Mutating a nanobody against a Sinorhizobium DUF1344 protein

The target, a DUF1344 domain-containing protein from Sinorhizobium: MSTFVKSTVLAVFIGFGAGAASAATVSGTIEHVYPRHHTIMLNDHLFRMSTRAFDSARMRRGEAVRVTYHWRHGHRWATEIRSV

The starting binder, a 124-residue nanobody: QVQLVESVGGLVQPGDSLRLSCAASGPSFSEYAMAWFRQVPGKEREFVSHILNSGRTYYADSVEGRFTISRDSAKRTVYLQMNTLAPEDTAAYYCAAGYKVFSGDGFKFEVESWGQGTLVTVSS

Backbone model:
């Protein structure tokens, strides 16, 4: 028997005259890894990240992670990935 | 908060092996990644190795191939097998519980709880 846990995505946009970044956090199991694009699939969504973060994380399909991201140029940009 | 107690270290000769253990008590051993750090007096504490709940391991370049981290969830214990010890491995070794964080700045192990430390001396 398997149990699936879905995370609630929270995004807060705050700003006057200057844009403020909003961030969201999701948890899930890595479904796929796309090394050429420094991208992972989690909860049926793609998350891109810097080359440094991608290379350092050495993520694999099946690993449980918590990802903090914001929208950038139409993509979810991961700024932090936590695993235990 | 989890409490961590390392085994007694020791004095060994170059080329020897030594195995450290770290017993965890308190809540939820399985909710942490586990790590070993070490510190030479007068220097910053440095990362040695970590092990995730999945069993996946990572090692500092200086110890890769010589040290092996493992964990036993039933015994709530993490181990560090240290082979081919050299004088530069002399340090206080600390068990740590926490989590692995990856960001634009690279890899970091964030520590929630530290053990008391145990001294390993490799004679010169």
């Amino acid at each position: 028997m398997s149990t699936f846990v879905k995370s609630t995505v929270l995004a807060v946009f705050i700003g006057f005259g200057a844009g403020a970044a909003s961030a969201a956090t999701v948890s899930g199991t890595i479904e796929h890894v796309y090394p050429r694009h420094h991208t992972i699939m989690l909860n049926d969504h793609l998350f891109r990240m810097s080359t440094r973060a991608f290379d350092s994380a050495r993520m694999r399909r099946g690993e449980a992670v918590r990802v903090t991201y914001h929208w950038r140029h139409g993509h979810r940009w991961a700024t932090e990935i936590r695993s235990v | 908060q989890v409490q961590l107690v390392e085994s007694v270290g020791g004095l060994v000769q170059p080329g020897d092996s030594l195995r450290l253990s770290c017993a965890a008590s308190g809540p939820s051993f399985s909710e942490y990644a586990m790590a070993w750090f070490r510190q030479v007096p007068g220097k910053e504490r440095e990362f040695v190795s970590h092990i995730l709940n999945s069993g996946r391991t990572y090692y500092a370049d200086s110890v890769e191939g010589r040290f092996t981290i493992s964990r036993d969830s039933a015994k709530r214990t993490v181990y560090l097998q240290m082979n081919t010890l050299a004088p530069e491995d002399t340090a206080a070794y600390y068990c740590a519980a926490g989590y692995k964080v990856f960001s634009g700045d690279g890899f970091k192990f964030e520590v929630e709880s530290w053990g008391q430390g145990t001294l390993v001396t490799v004679s010169s």

The site spans the target's helix around Ala53, Ser56 and Ala57, the neighboring Arg58, Arg60 and Glu63, and a strand running from Thr79 toward the terminal Val84. At the start, the binder's CDR3 meets the strand and helix, CDR1 and CDR2 converge on Val84, and binder Arg56 forms a salt bridge with target Glu63. Numbering is sequential along each chain, not by an antibody scheme. All structures and binding outcomes here are computed predictions, not assay results.

1. Problem: If you try leucine 52 to phenylalanine with phenylalanine 102 to leucine in the binder, what outcome would you anticipate? Solution: A predicted decline. In the starting design, Leu52 in CDR2 rests against target Val84, while Phe102 in CDR3 lies on target Ser56 and Ala57. The variant has no reliable pose, so its contacts cannot be read, and neither mutation can be blamed alone.

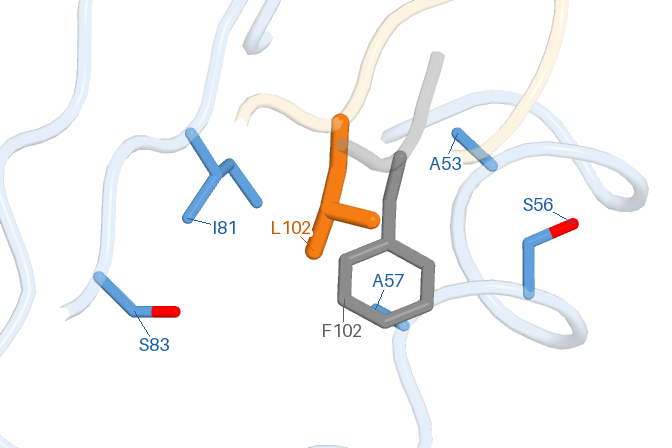
Phenylalanine 102 to leucine near target Ala53, Ser56, Ala57 and Ile81, with the old side chain gray, the new one orange and target residues blue. These views use one predicted model apiece and draw its polar contacts as dashes; a bond that most other predictions lack is treated as absent in the text.

2. Problem: What is the expected affinity change for phenylalanine 102 to isoleucine? Solution: A predicted increase. Ile102 keeps the packing on target Ser56 and Ala57 and the backbone hydrogen bond with Ile81, and adds Ala53. A compact, branched side chain probably fits this helix face better than a flat ring. Binder Lys100 also gains a hydrogen bond to the target's Ala57 backbone. This design becomes the current lead.

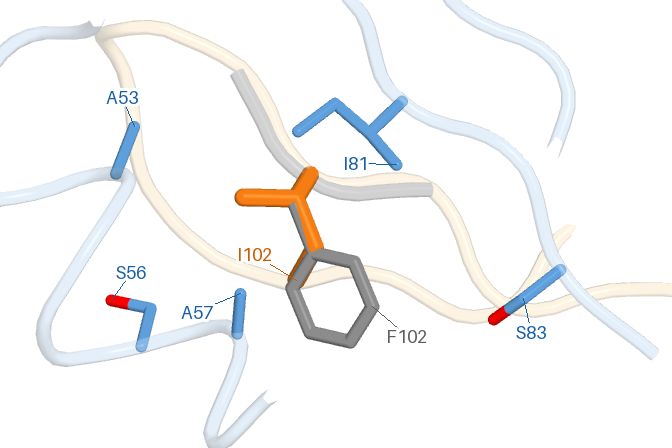
Phenylalanine 102 to isoleucine beside target Ala53, Ser56, Ala57 and Ile81.

3. Problem: Would aspartate 105 to glutamate with lysine 108 to arginine be considered affinity-maturing? Solution: Yes, the pair is predicted to mature affinity. In CDR3, Asp105 only grazes target Arg52, whereas Glu105 hydrogen-bonds to it through the backbone. Lys108 has no lasting partner, but Arg108 forms a salt bridge with target Glu80, and binder Glu110 no longer sits near that like charge. Either mutation could be responsible, and both enter the current lead.

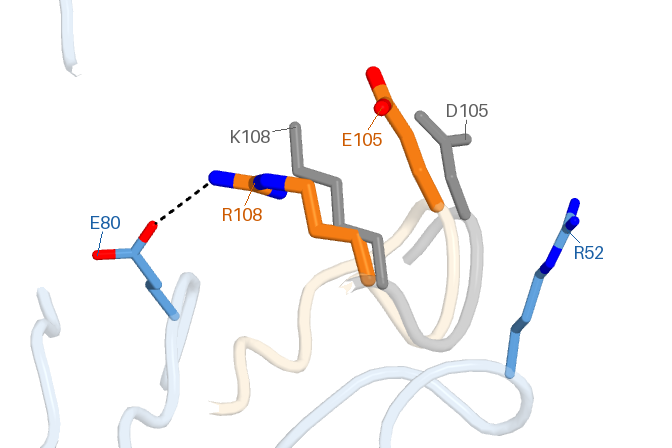
Aspartate 105 to glutamate and lysine 108 to arginine near target Arg52 and Glu80, with the old binder laid onto the new pose.

4. Problem: What does tyrosine 99 to valine do to affinity for the target? Solution: It raises predicted affinity greatly. Tyr99 in CDR3 packs against target Arg82, while Val99 contacts both Arg82 and Val84. Binder Val101 now packs on Arg82 too, and binder Glu110 forms a salt bridge with it, though Glu105 loses its hydrogen bond. Removing the ring plausibly lets the loop settle along the strand. Val99 joins the current lead.

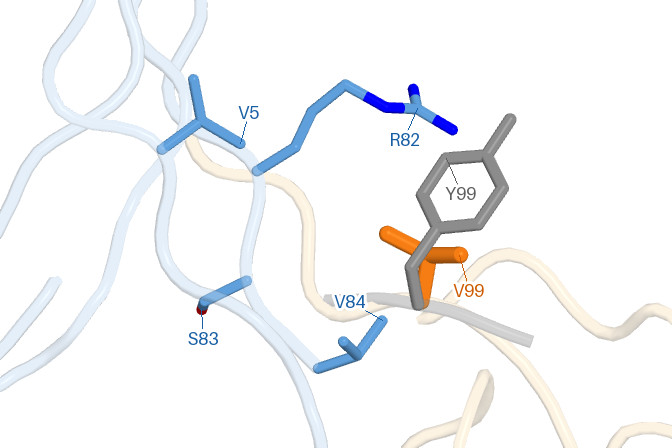
Tyrosine 99 to valine beside target Arg82, Ser83 and Val84.

5. Problem: By your best estimate, does valine 99 to arginine strengthen, weaken or preserve binding? Solution: It weakens binding, by this prediction. The packing against target Arg82 and Val84 gives way to a positive charge close to Arg82. Repulsion and lost nonpolar contact are the likely costs, and Val99 stays.

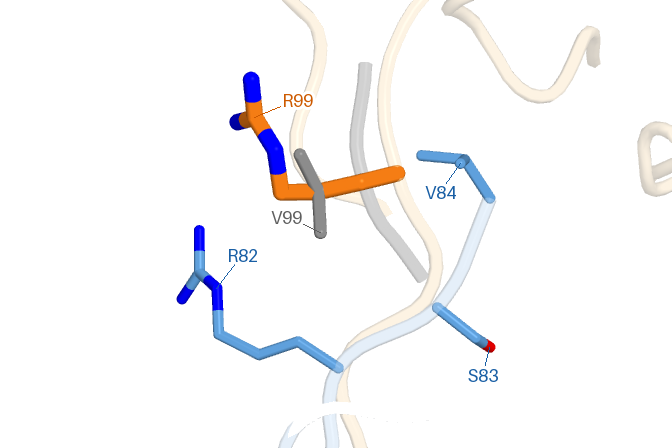
Valine 99 to arginine beside target Arg82, Ser83 and Val84.

6. Problem: What would you anticipate for binding after alanine 33 to threonine? Solution: A steep predicted decline. Ala33 in CDR1 sits against target Val84, and with threonine no trustworthy pose emerges. There may be little room beyond a methyl group here, although no new contacts are available to confirm that.

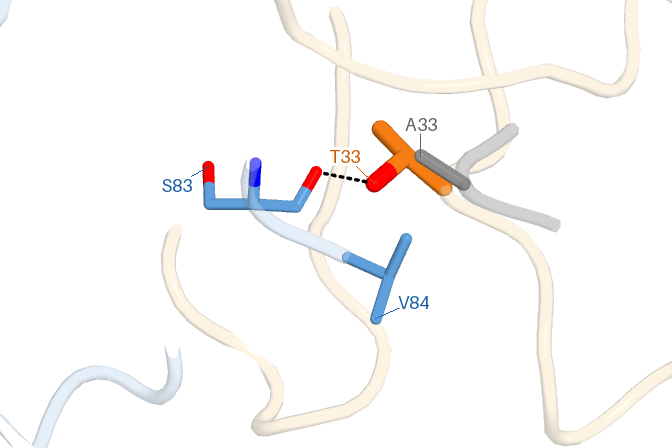
Alanine 33 to threonine near target Ser83 and Val84.

7. Problem: What affinity change is expected from tyrosine 32 to leucine? Solution: None to speak of is predicted. Both side chains at this CDR1 position merely brush target Val84, so the ring seems to contribute little directly. The current lead keeps Tyr32.

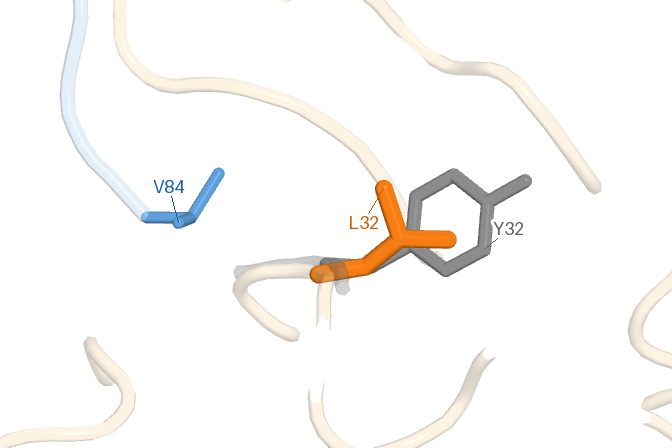
Tyrosine 32 to leucine near target Val84.

8. Problem: Would glycine 98 to leucine with lysine 100 to proline mature affinity? Solution: No, predicted affinity erodes badly, and the pose becomes uncertain. In the current lead, Gly98 skims target Val84, while Lys100 hydrogen-bonds to the backbones of target Ala57 and Ser83. Proline lacks a backbone amide hydrogen and leucine adds bulk, so either could disrupt this stretch of CDR3.

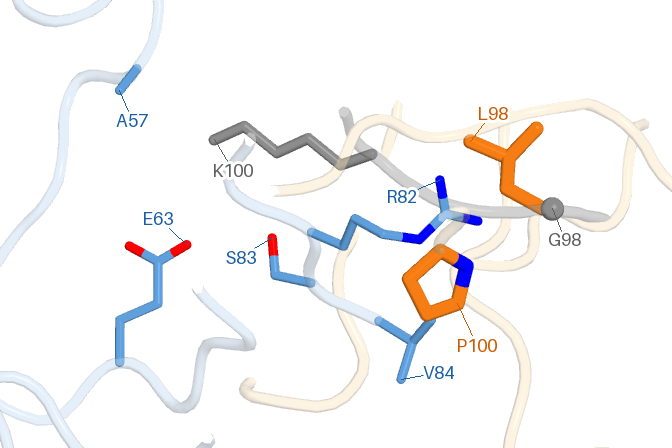
Lysine 100 to proline and glycine 98 to leucine near target Ala57, Ser83 and Val84, with the variant laid onto the earlier design's pose.

9. Problem: What does isoleucine 102 to phenylalanine do to affinity? Solution: It lowers predicted affinity sharply. Restoring the ring forfeits the packing on target Ala53 and the bond from binder Lys100 to target Ala57, although Glu105 regains its bond to target Arg52. This mirrors design 2 and supports isoleucine as the better shape for the helix.

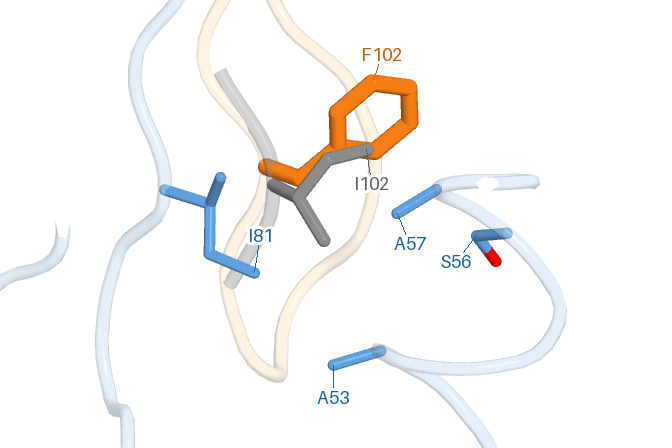
Isoleucine 102 to phenylalanine beside target Ala53, Ser56, Ala57 and Ile81.

10. Problem: Would you estimate that leucine 52 to tryptophan with tyrosine 58 to valine strengthens, weakens or preserves binding? Solution: The pair weakens it greatly, by this estimate. Leu52 in the current lead touches target Ser83 and Val84, but Trp52 retains only Val84. Binder Tyr58, also in CDR2, lies against target Arg58, whereas valine finds no stable contact. The pose shifts too, and this design cannot separate the two effects.

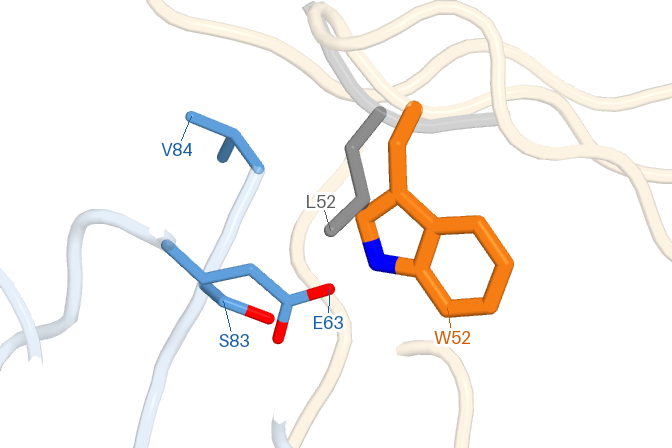
Leucine 52 to tryptophan near target Glu63, Ser83 and Val84.

11. Problem: If you try phenylalanine 107 to leucine, what outcome would you anticipate? Solution: Essentially no change in predicted binding. Either residue makes only glancing contact with target Ser56, suggesting that this CDR3 position is peripheral. Phe107 remains.

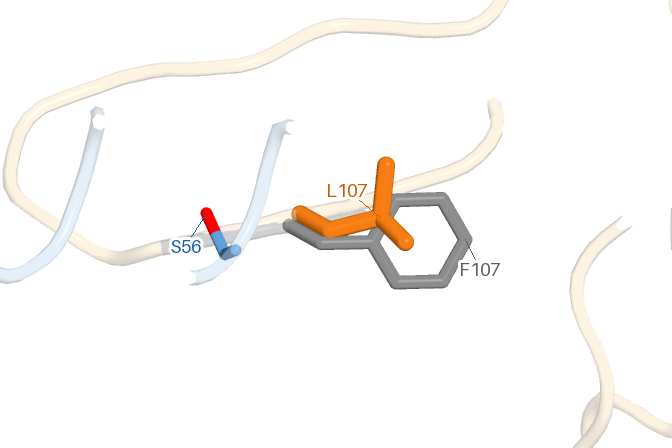
Phenylalanine 107 to leucine near target Ser56.

12. Problem: What is the expected affinity change for valine 101 to glycine? Solution: A large predicted decrease. Val101 lies across target Glu80 and Arg82, while glycine hardly reaches Ile81. The salt bridge from binder Arg108 to Glu80 disappears, and binder Glu110 comes near that acid again. Valine probably both covers the strand and steadies the surrounding charges.

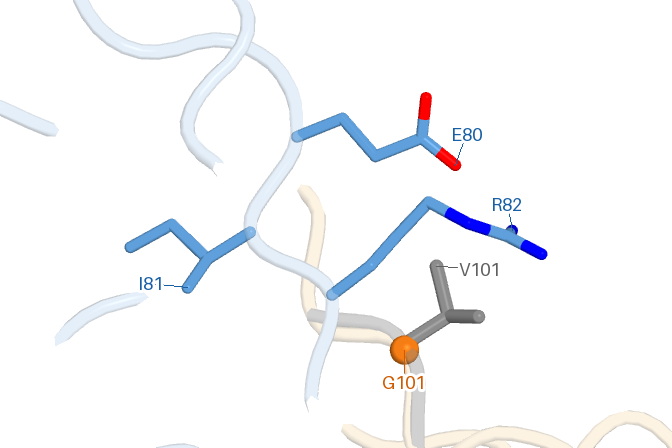
Valine 101 to glycine beside target Glu80, Ile81 and Arg82.

13. Problem: Would glycine 104 to glutamine count as affinity-maturing? Solution: No, predicted affinity stays flat. Gly104 in CDR3 lightly touches target Ser50, Arg52, Ala53 and Thr79, and glutamine adds only a faint contact with Trp77. There appears to be room for a side chain but no firm partner, and the current lead is unchanged.

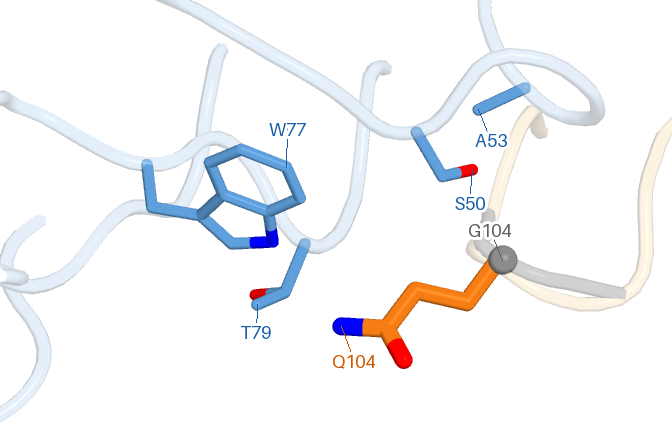
Glycine 104 to glutamine near target Ser50, Ala53, Trp77 and Thr79.

14. Problem: What do tyrosine 32 to aspartate and glycine 106 to isoleucine together do to affinity? Solution: They lower it greatly in the prediction. Asp32 grazes target Val84 just as tyrosine does, and Ile106 loses glycine's light contact with target Arg52 and Ser56. Binder Gly104 gains a backbone bond with target Thr79, and binder Glu105 packs on Arg52, hinting at a rearranged CDR3. The contacts do not explain so large a loss or assign it to either mutation.

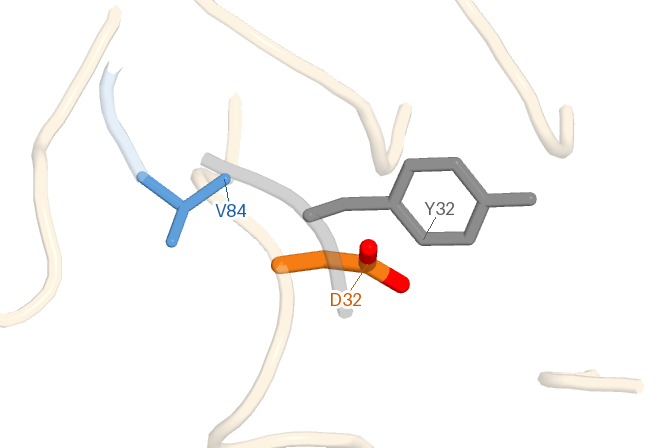
Tyrosine 32 to aspartate near target Val84.

15. Problem: What is your best estimate of how leucine 52 to glutamine affects binding? Solution: It preserves binding, by this estimate. Gln52 still packs on target Val84 and trades leucine's packing on Ser83 for hydrogen bonds to Ser83 and Glu63. Binder Lys100 also gains a salt bridge with Glu63. The cost of stripping water from these polar groups may cancel the gains, and Leu52 is retained.

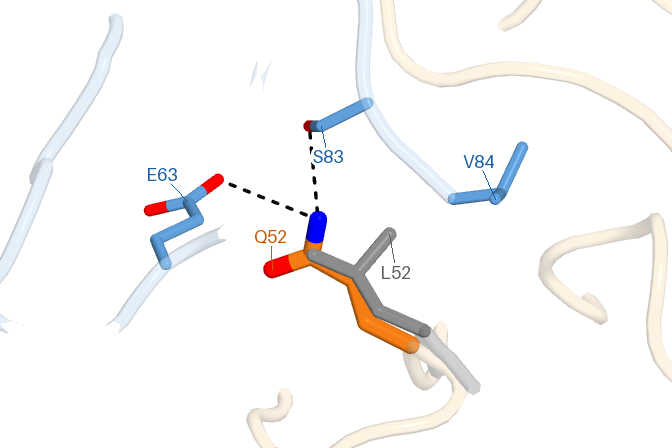
Leucine 52 to glutamine beside target Glu63, Ser83 and Val84.

16. Problem: What would you anticipate from valine 99 to serine with valine 101 to tyrosine? Solution: A major decline in predicted binding. Both new residues hydrogen-bond to target Arg82, and Tyr101 keeps valine's packing partners, but Ser99 loses target Val84. Binder Glu110 loses its salt bridge with Arg82, and binder Lys100 its bond to target Ala57. The new hydrogen bonds apparently fail to compensate, though each mutation's share is unknown.

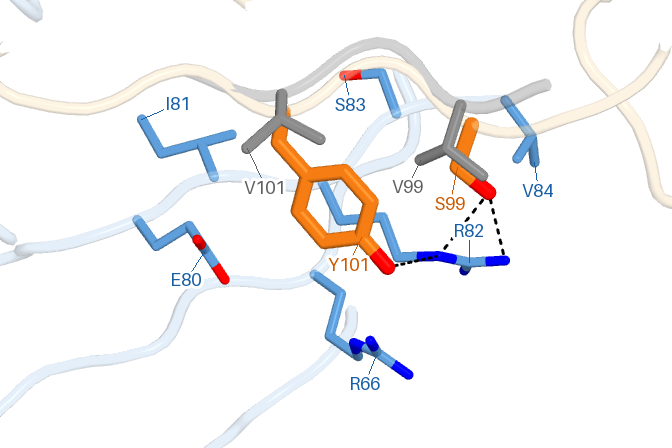
Valine 101 to tyrosine and valine 99 to serine along target Glu80, Ile81, Arg82, Ser83 and Val84.

17. Problem: What affinity change is expected for leucine 52 to tryptophan alone? Solution: A large predicted decrease. Trp52 again keeps target Val84 but loses Ser83. Binder Arg56 gains packing on target Arg58, while the salt bridge from binder Arg108 to target Glu80 breaks. Since glutamine is tolerated here, bulk is the likely problem, and this mutation could suffice to explain design 10.

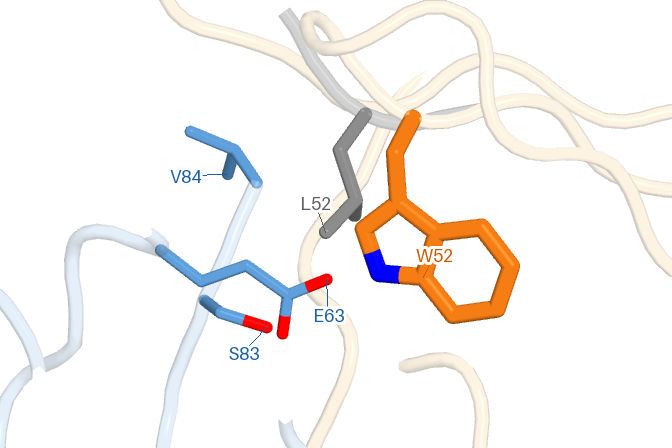
Leucine 52 to tryptophan beside target Glu63, Ser83 and Val84.

18. Problem: Would glycine 106 to arginine be an affinity-maturing change? Solution: No, it severely erodes predicted affinity. Like isoleucine in design 14, arginine loses the slight contact with target Arg52 and Ser56 and makes no replacement. Such light contacts hardly explain the drop. CDR3 may need glycine's small size or backbone freedom here.

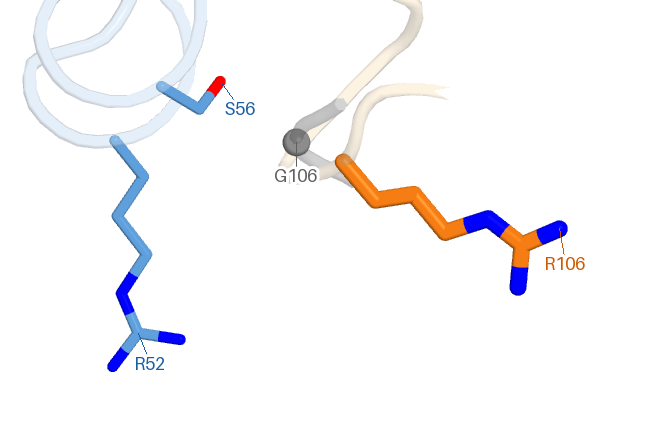
Glycine 106 to arginine near target Arg52 and Ser56.

19. Problem: What does tyrosine 58 to arginine do to affinity? Solution: It raises predicted affinity. The binder's new Arg58 packs against the target's Arg58, as tyrosine does, and adds a hydrogen bond to the backbone of target Ser56. That bond seems to outweigh the closeness of two positive charges. This design becomes the current lead.

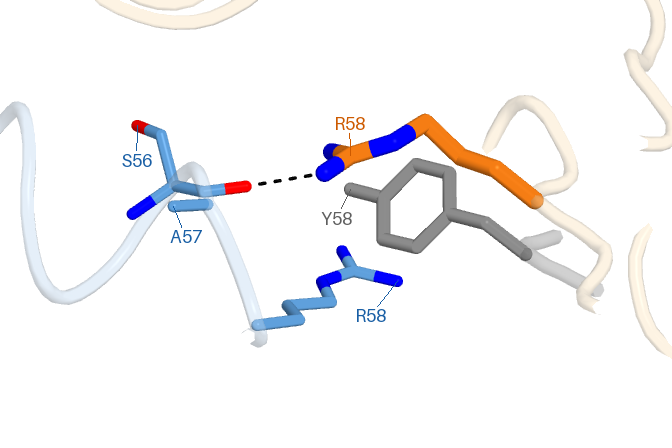
Tyrosine 58 to arginine in the binder, beside target Ser56, Ala57 and Arg58.

Design 19 is the best overall, carrying Arg58, Val99, Ile102, Glu105 and Arg108. It is predicted to bind far better than the starting nanobody, with a confidently modelled interface.

The final sequence: QVQLVESVGGLVQPGDSLRLSCAASGPSFSEYAMAWFRQVPGKEREFVSHILNSGRTRYADSVEGRFTISRDSAKRTVYLQMNTLAPEDTAAYYCAAGVKVISGEGFRFEVESWGQGTLVTVSS

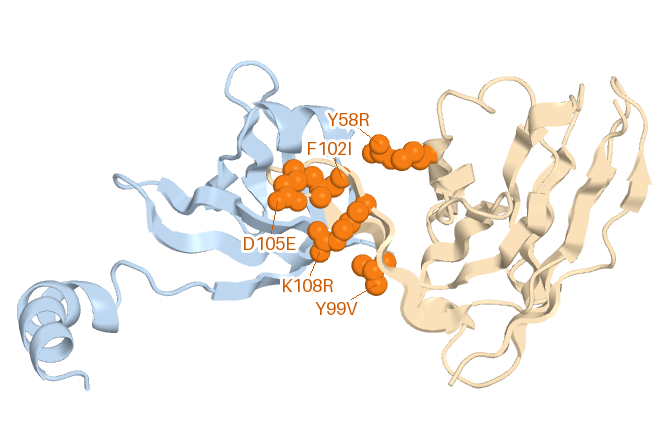
The final complex, with the target pale blue, the binder pale orange and side chains that differ from the start as orange spheres.

The predictions favor a CDR3 that follows the target's terminal strand, with backbone hydrogen bonds from binder Lys100 to target Ser83 and from binder Ile102 to target Ile81. Compact, branched, nonpolar side chains do best along it: Val99 against target Arg82 and Val84, Val101 across Glu80 and Arg82, and Ile102 on the helix at Ala53, Ser56 and Ala57. Target Val84 is further enclosed by binder Asn53, a small Ala33, and a medium-sized leucine or glutamine at 52.

Around this core, the predictions favor complementary charges, pairing binder Arg108 with target Glu80, binder Glu110 with target Arg82, and binder Arg56 with target Glu63. They also favor arginine at binder position 58, where it reaches the target's Ser56 backbone. Binder positions 32, 104 and 107 each accept a substitution without predicted gain. The predictions argue against aromatic rings at 99 and 102, arginine at 99, tryptophan at 52, threonine at 33, removing the side chain at 101, and putting a large residue in place of Gly106.